Student: The target is a rubrerythrin diiron-binding domain-containing protein from Candidatus Thorarchaeota: MSEATSHQHLLKLALTTAANQYDFYLKAADAATTPQVKALLMVLADTEGELVERIRLMMSTGILDAIEEVAKDTFSYDEPDPTPFGMDRTPFARSNPDTDPRLYVCNKALEKEFSGFTFYRSISSRAKSEVIRRLFEYFVSIKSQQIKRIRRVCSTF

The starting design is a 65-residue minibinder: MDEKTKEKIDELVQEYINGEITAPELLDKAWEVLDDDDDESLEVIFKVYNFVTGDEDPFLEVVKR

Backbone model:
């Protein structure tokens, strides 16, 4: 089996995951009425769309070739900061959309992306195959960048 | 994957549905039960992850505000 056809089932699962997150963020951005929230959701959707295209490239050219081509400068990642926004408020107020819709959206997006970060890292840290390890390290790096984007935007709210 | 492992995963998913554990707790516990990176284990953990991240209705309601 050639490298190009390796792990096709796993890549289809990852493609579905990224496509679902792209569709979700795009749908949420289309519905959003607050310009700052809409802009954040569009950036998150754009990144998921790029990930979808990268996974399609992996399916056609192989995981390592696709990663090396694009991720030479972006393969590494910083440890993300999962601290909720609005720590000067009660946990109830932070999670209650009636209290502050923008704070709610920020914290939910952070939770979603941090969940993805920990999910992908749990795979990469357990992987026995170098190909699987590098694939999920790449996904981890993408989620780290998403968390940074959330923090940049949501710190201005 | 044997039937005992499938039963443990099903129990964990039910605990999550019942509100007894959070999504991060479900994923950590599921991974402890699977403890492998073979295709079948990865498929299961992906399905669990996709299940817990699919409940977005409250988020979509709030962004409209």

Where do they meet?

Tutor: Mostly along target helices. Binder helices 2 and 3 cover a nonpolar patch around target L13, F119 and I123, while helix 4 lies against target F24, A28 and Y104. These structures and binding effects, however plausible, are computed rather than measured.

Student: Binder I45 touches target F119, and F46 sits among target L10, L13, F119 and F136. What do I45K and F46V do?

Tutor: Together they are predicted to be very damaging, and no reliable pose emerges. Adding charge while removing a large ring probably suits this greasy patch poorly.

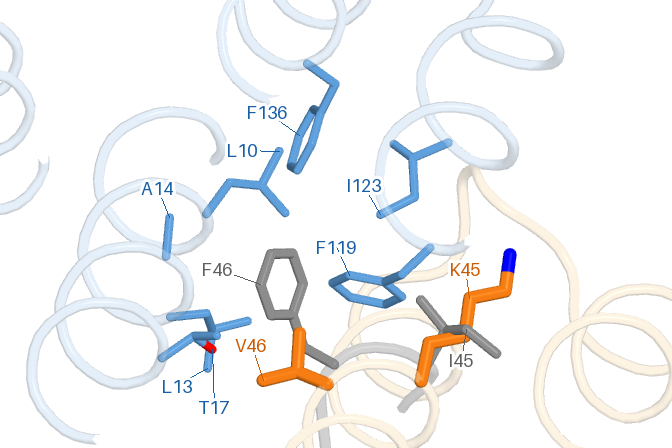
F46V and I45K near target L13, F119 and F136, with old side chains gray, new ones orange and target residues blue. In every panel, a dashed line is a polar contact in that particular model; a bond that most other predictions lack is treated as absent in the text.

Student: What about W31F and T53I? W31 rests on target S122, I123 and R126, and the T53 backbone hydrogen-bonds to target K112.

Tutor: This variant scores above the start and becomes the working design. Those contacts persist, F31 adds target F119, and I53 adds target Q21. Helix 2 also gains contacts, perhaps because the smaller ring lets it settle.

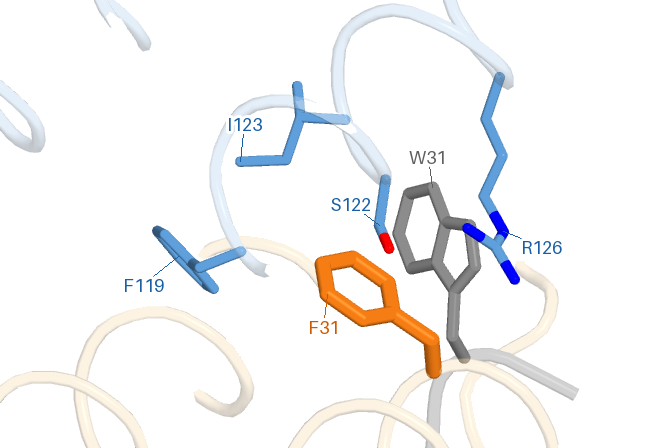
W31F beside target F119, S122, I123 and R126.

Student: And N50F, P58G and V63A? N50 hydrogen-bonds to target T17 and N20, P58 meets target P97 and Y104, and V63 meets target A31 and A32.

Tutor: They score far below the working design. F50 touches the target without those hydrogen bonds, while G58 and A63 hardly reach it. Any of these losses could matter.

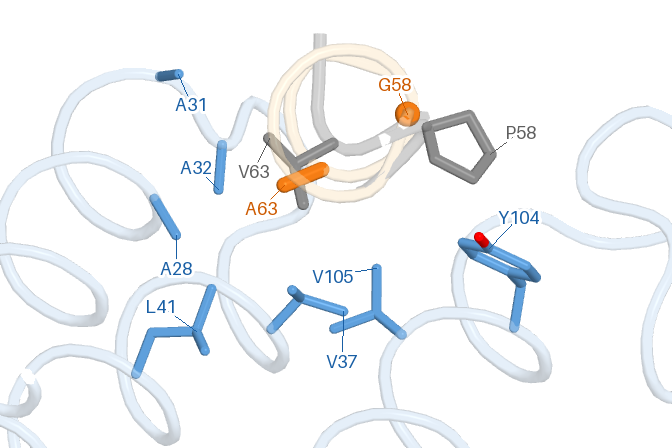
V63A and P58G near target A31, A32 and Y104.

Student: E43 leans on target H9, and the V52 backbone bonds to target K112. How do E43T and V52D fare?

Tutor: They are predicted to be harmful. T43 hydrogen-bonds to target H9, but D52 has no lasting contact and helix 2 loses packing, which may outweigh that gain.

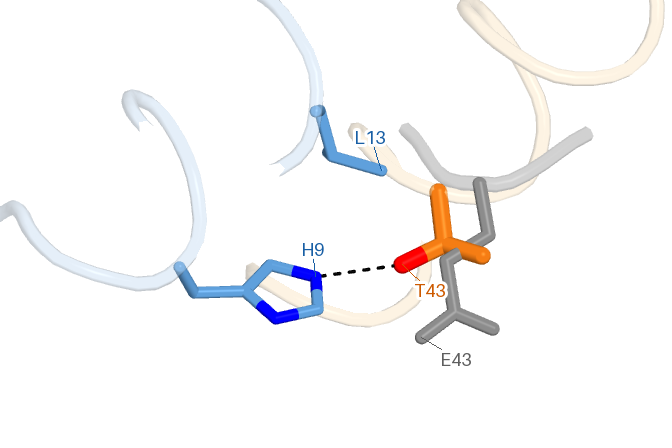
E43T beside target H9 and L13.

Student: Take F46K and N50L, replacing the ring against target L13 and F119 and the amide bonded to target T17 and N20.

Tutor: The pair is predicted to be severely damaging. The binder has no dependable placement, plausibly because burying lysine is costly and leucine cannot make the amide's hydrogen bonds.

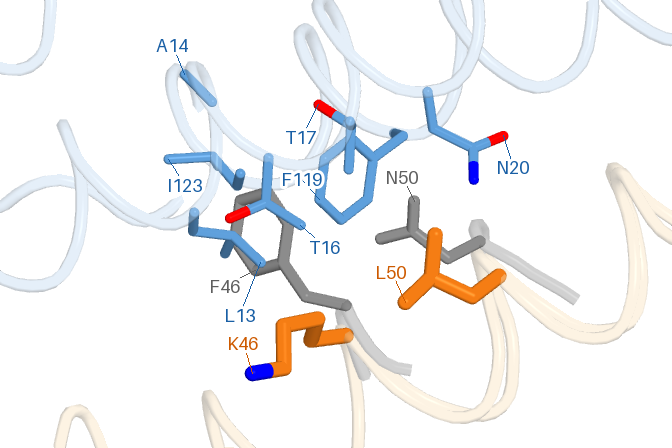
F46K and N50L near target L13, T17, N20 and F119.

Student: What of I45L, P58E and K64R? I45 contacts target F119, P58 target P97 and Y104, and K64 target A31.

Tutor: They are predicted to be advantageous, and all carry forward. L45 keeps its contact, while R64 only grazes the target. E58 retains proline's partners and adds a hydrogen bond to target Y104, a possible source of the gain.

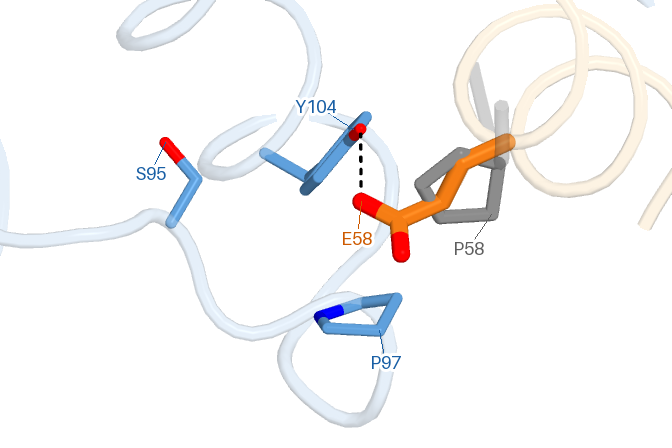
P58E beside target S95, P97 and Y104.

Student: In helix 2, P24 touches target F92, and L27 touches target S115 and F119. What happens with P24A and L27A?

Tutor: The variant scores far below the working design. Neither alanine holds a steady contact, so the helix probably loses useful nonpolar packing.

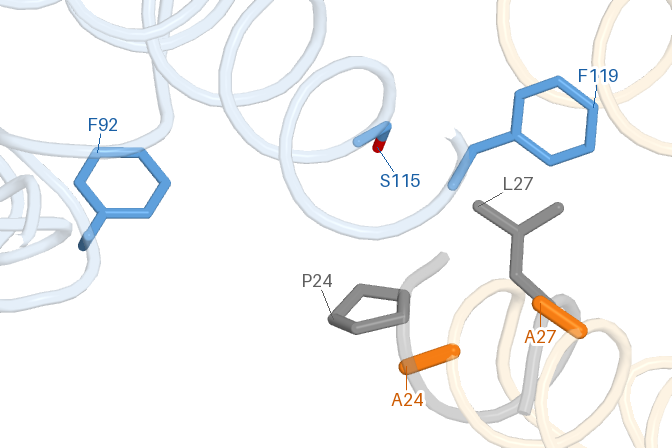
P24A and L27A near target F92, S115 and F119.

Student: E43 now hydrogen-bonds to target H9, and N50 to target T17. How about E43S and N50Q?

Tutor: They are predicted to be harmless, though they are not adopted. Both new residues preserve those bonds, suggesting that some change in length is acceptable.

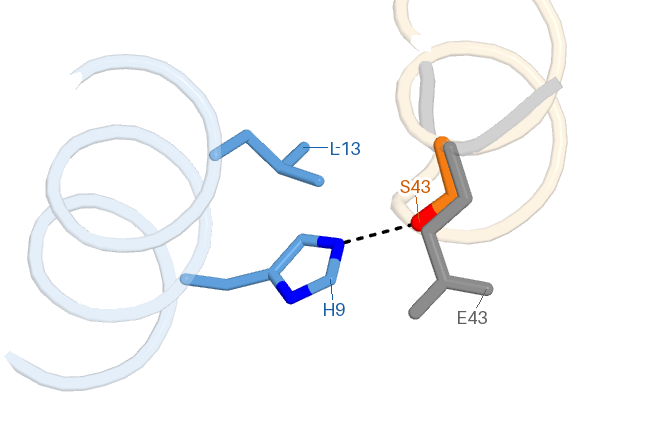
E43S beside target H9 and L13.

Student: And P24F, L34A and N50V? P24 meets target F92, the L34 backbone bonds to target R126, and N50 bonds to target T17.

Tutor: That combination is predicted to be very harmful. The new ring reaches target F114 and S115, but binder L27 loses its packing and both hydrogen bonds vanish. The blame cannot be assigned to one substitution.

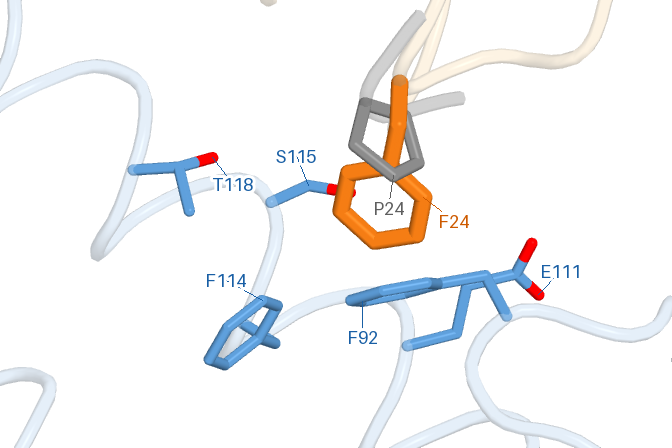
P24F near target F92, F114 and S115.

Student: F31 spans target F119, S122, I123 and R126, while E56 lies on target F24. What do F31Y and E56K give?

Tutor: They score below the working design. Y31 loses target F119 and S122, and K56 only brushes target F24. The hydroxyl may fit poorly, and the lysine may be repelled by target K108 and K112.

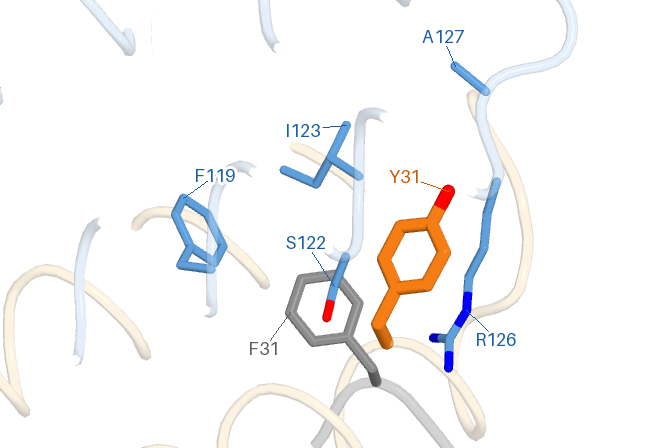
F31Y beside target F119, S122, I123 and R126.

Student: Consider L34K and V63W. L34 has its backbone bond to target R126; V63 touches target A31 and A32 and pairs backbones with target T33.

Tutor: They are predicted to be highly damaging. K34 disengages, and W63 reaches target V37, P101 and V105 but loses the T33 bond. The pose shifts, perhaps to accommodate tryptophan's bulk.

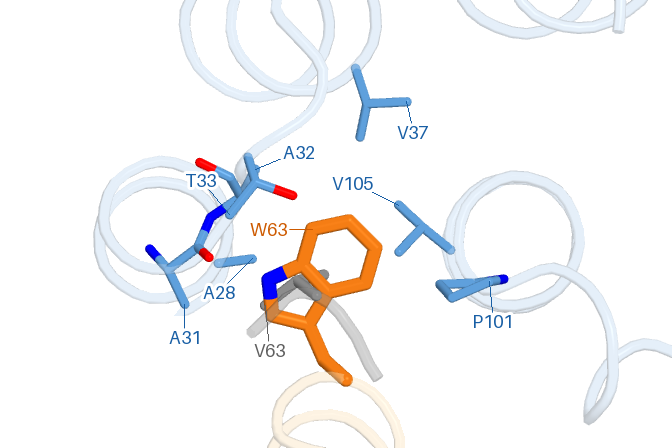
V63W among target A31, A32, T33, V37, P101 and V105.

Student: What about V63I at that same spot, with L27Q replacing the leucine on target S115 and F119?

Tutor: This variant scores below the working design. Q27 hydrogen-bonds to target S115 but leaves F119, while I63 reaches target A28 and V105 without the T33 bond. The new contacts seem a poor exchange.

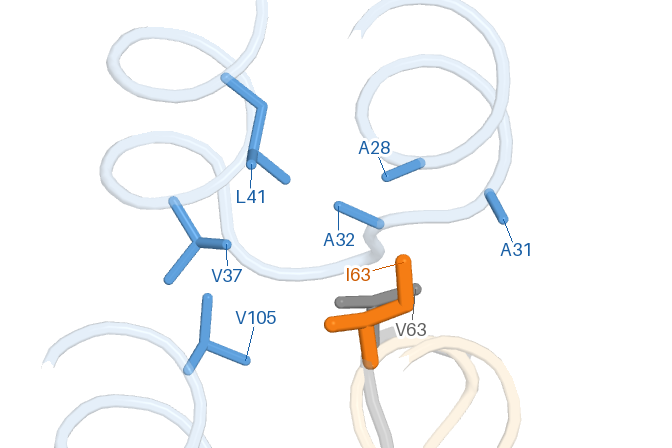
V63I near target A28, A31 and V105.

Student: E43 bonds to target H9, and L45 touches target F119. How do E43I and L45F do?

Tutor: They are predicted to be damaging. I43 cannot keep the hydrogen bond. F45 adds target S122 and I123, but binder F31 loses target F119, so the binder's rings may compete for space.

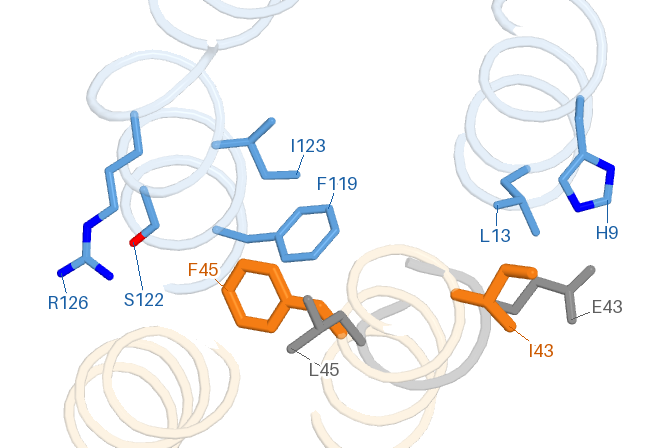
L45F and E43I near target H9, F119, S122 and I123.

Student: And L34V with D39N? L34 bonds through its backbone to target R126, and D39 rests against target H9.

Tutor: They score about level with the working design, which stays. V34 scarcely meets target R126, while N39 still touches target H9, suggesting that contact needs no negative charge.

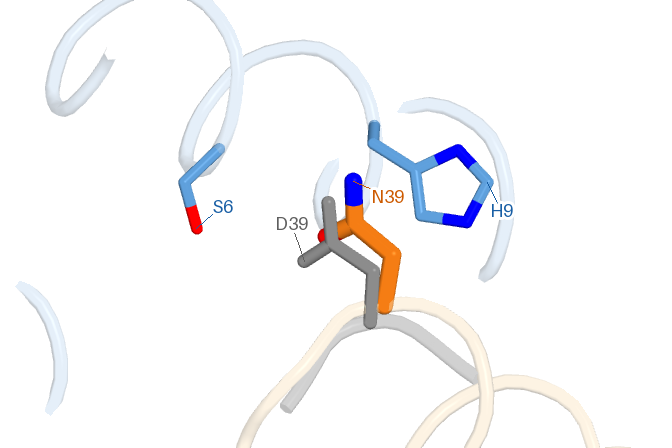
D39N beside target S6 and H9.

Student: In the binder's loops, D37 grazes target K128 and E56 lies on target F24. What comes of D37L and E56D?

Tutor: They are predicted to be helpful, and both join the working design. L37 lies against target R126. D56 keeps target F24 and forms salt bridges with target K108 and K112, so the shorter acid seems better placed, though either substitution could contribute.

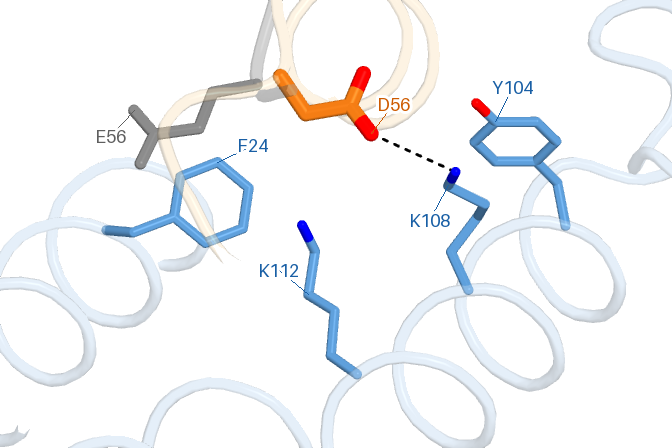
E56D near target F24, K108 and K112.

Student: Then L37K and I53Y? L37 has that contact with target R126, and I53 touches target Q21 and K112.

Tutor: They are predicted to be harmful. K37 loses its contact, possibly repelled by the arginine. Y53 trades its packing for target S115, and binder P24 loses target F92 and F114.

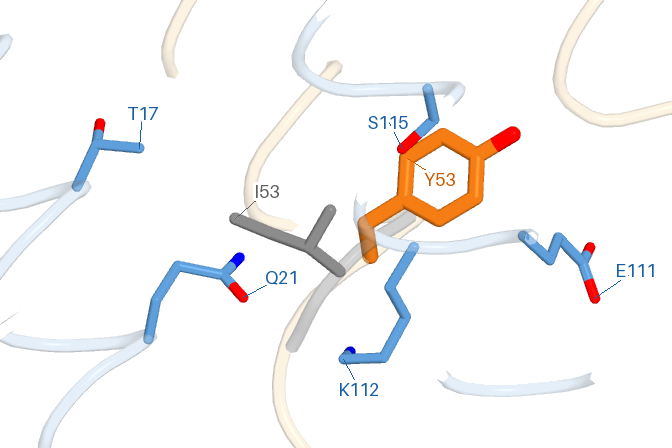
I53Y near target Q21, K112 and S115.

Student: P24 sits on target F92 and F114, and V62 on target P97, P101 and Y104. What about P24A with V62A?

Tutor: The pair is predicted to be tolerated, but is not kept. A24 makes no stable contact and A62 retains only target Y104. Gains elsewhere on helix 4 may compensate.

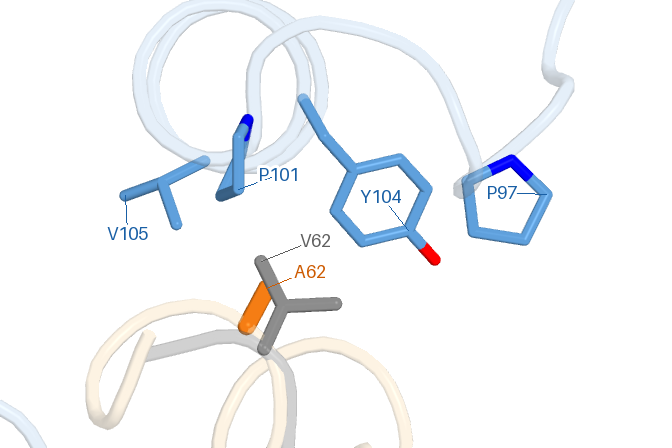
V62A beside target P97, P101 and Y104.

Student: Suppose P24A removes the same proline alongside V52I, where valine skims target K112 and S115.

Tutor: That is predicted to be harmless, and the working design stands. A24 again disengages, and I52 remains peripheral. This points to L27A as the likelier culprit in its earlier pairing with P24A, although the background has changed.

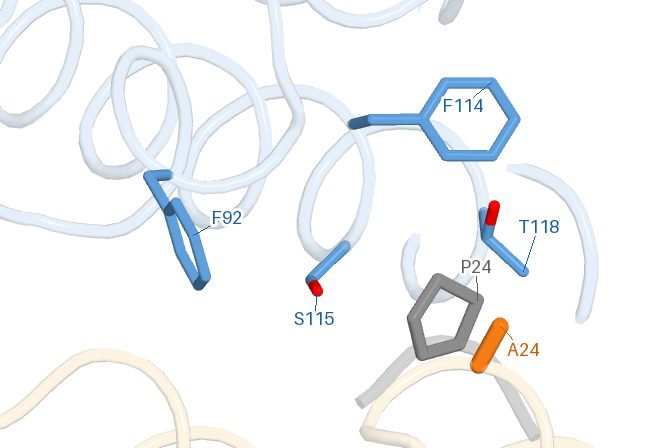
P24A near target F92 and F114.

Student: And L60M with V62A? L60 touches target F24, K27 and A28, and V62 touches target P97, P101 and Y104.

Tutor: They score about the same and are not adopted. M60 keeps target K27 and A28, and A62 keeps target Y104, so the lost contacts appear dispensable.

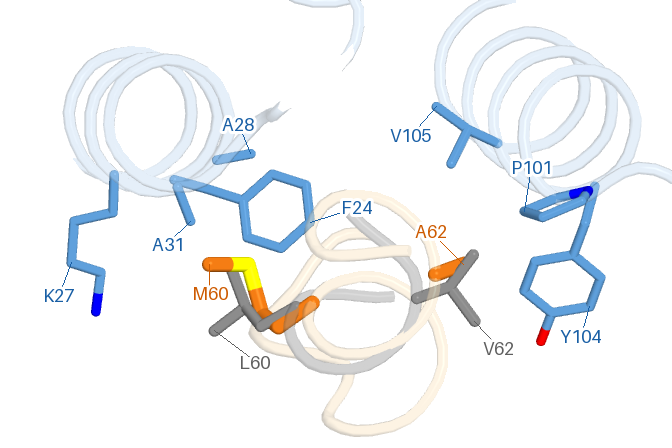
L60M and V62A near target F24, K27, A28 and Y104.

Student: Which design is best overall?

Tutor: The one carrying W31F, D37L, I45L, T53I, E56D, P58E and K64R, which scores far above the start and has a confidently modelled interface: MDEKTKEKIDELVQEYINGEITAPELLDKAFEVLDDLDDESLEVLFKVYNFVIGDDDEFLEVVRR

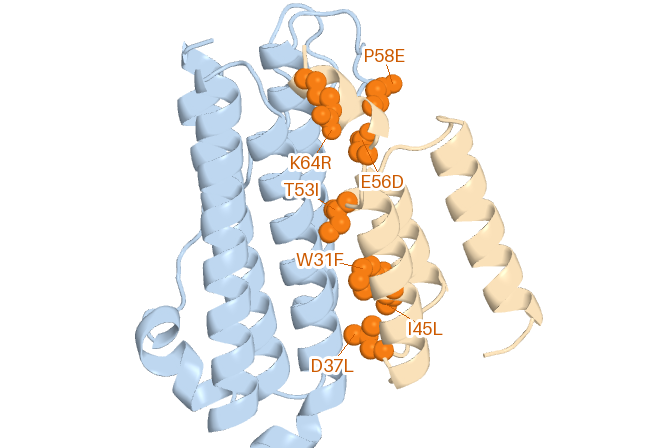
The final complex, with the target pale blue, the binder pale orange and side chains that differ from the start as orange spheres.

Student: What does this target want from a binder?

Tutor: The predictions favor nonpolar coverage around target F119, from binder L27, F31, L45, F46 and Y49, and a second patch where binder F59 meets target F24 and Y104 and a compact V63 meets target A31 and A32. Y49 and F59 are never varied, so their roles rest on contacts alone.

They also favor hydrogen-bonding side chains at binder 43, 50 and 58, facing target H9, T17 and Y104 respectively, and a short acid at 56 beside target K108 and K112. Aliphatic residues suit binder 37 and 53, while 24 and 62 tolerate alanine.

Avoid lysine in the nonpolar patch or near the target's positive residues, shrinking binder L27 or F46, making 50 nonpolar, or resizing V63. Because the substitutions come in groups, each of these preferences remains an inference.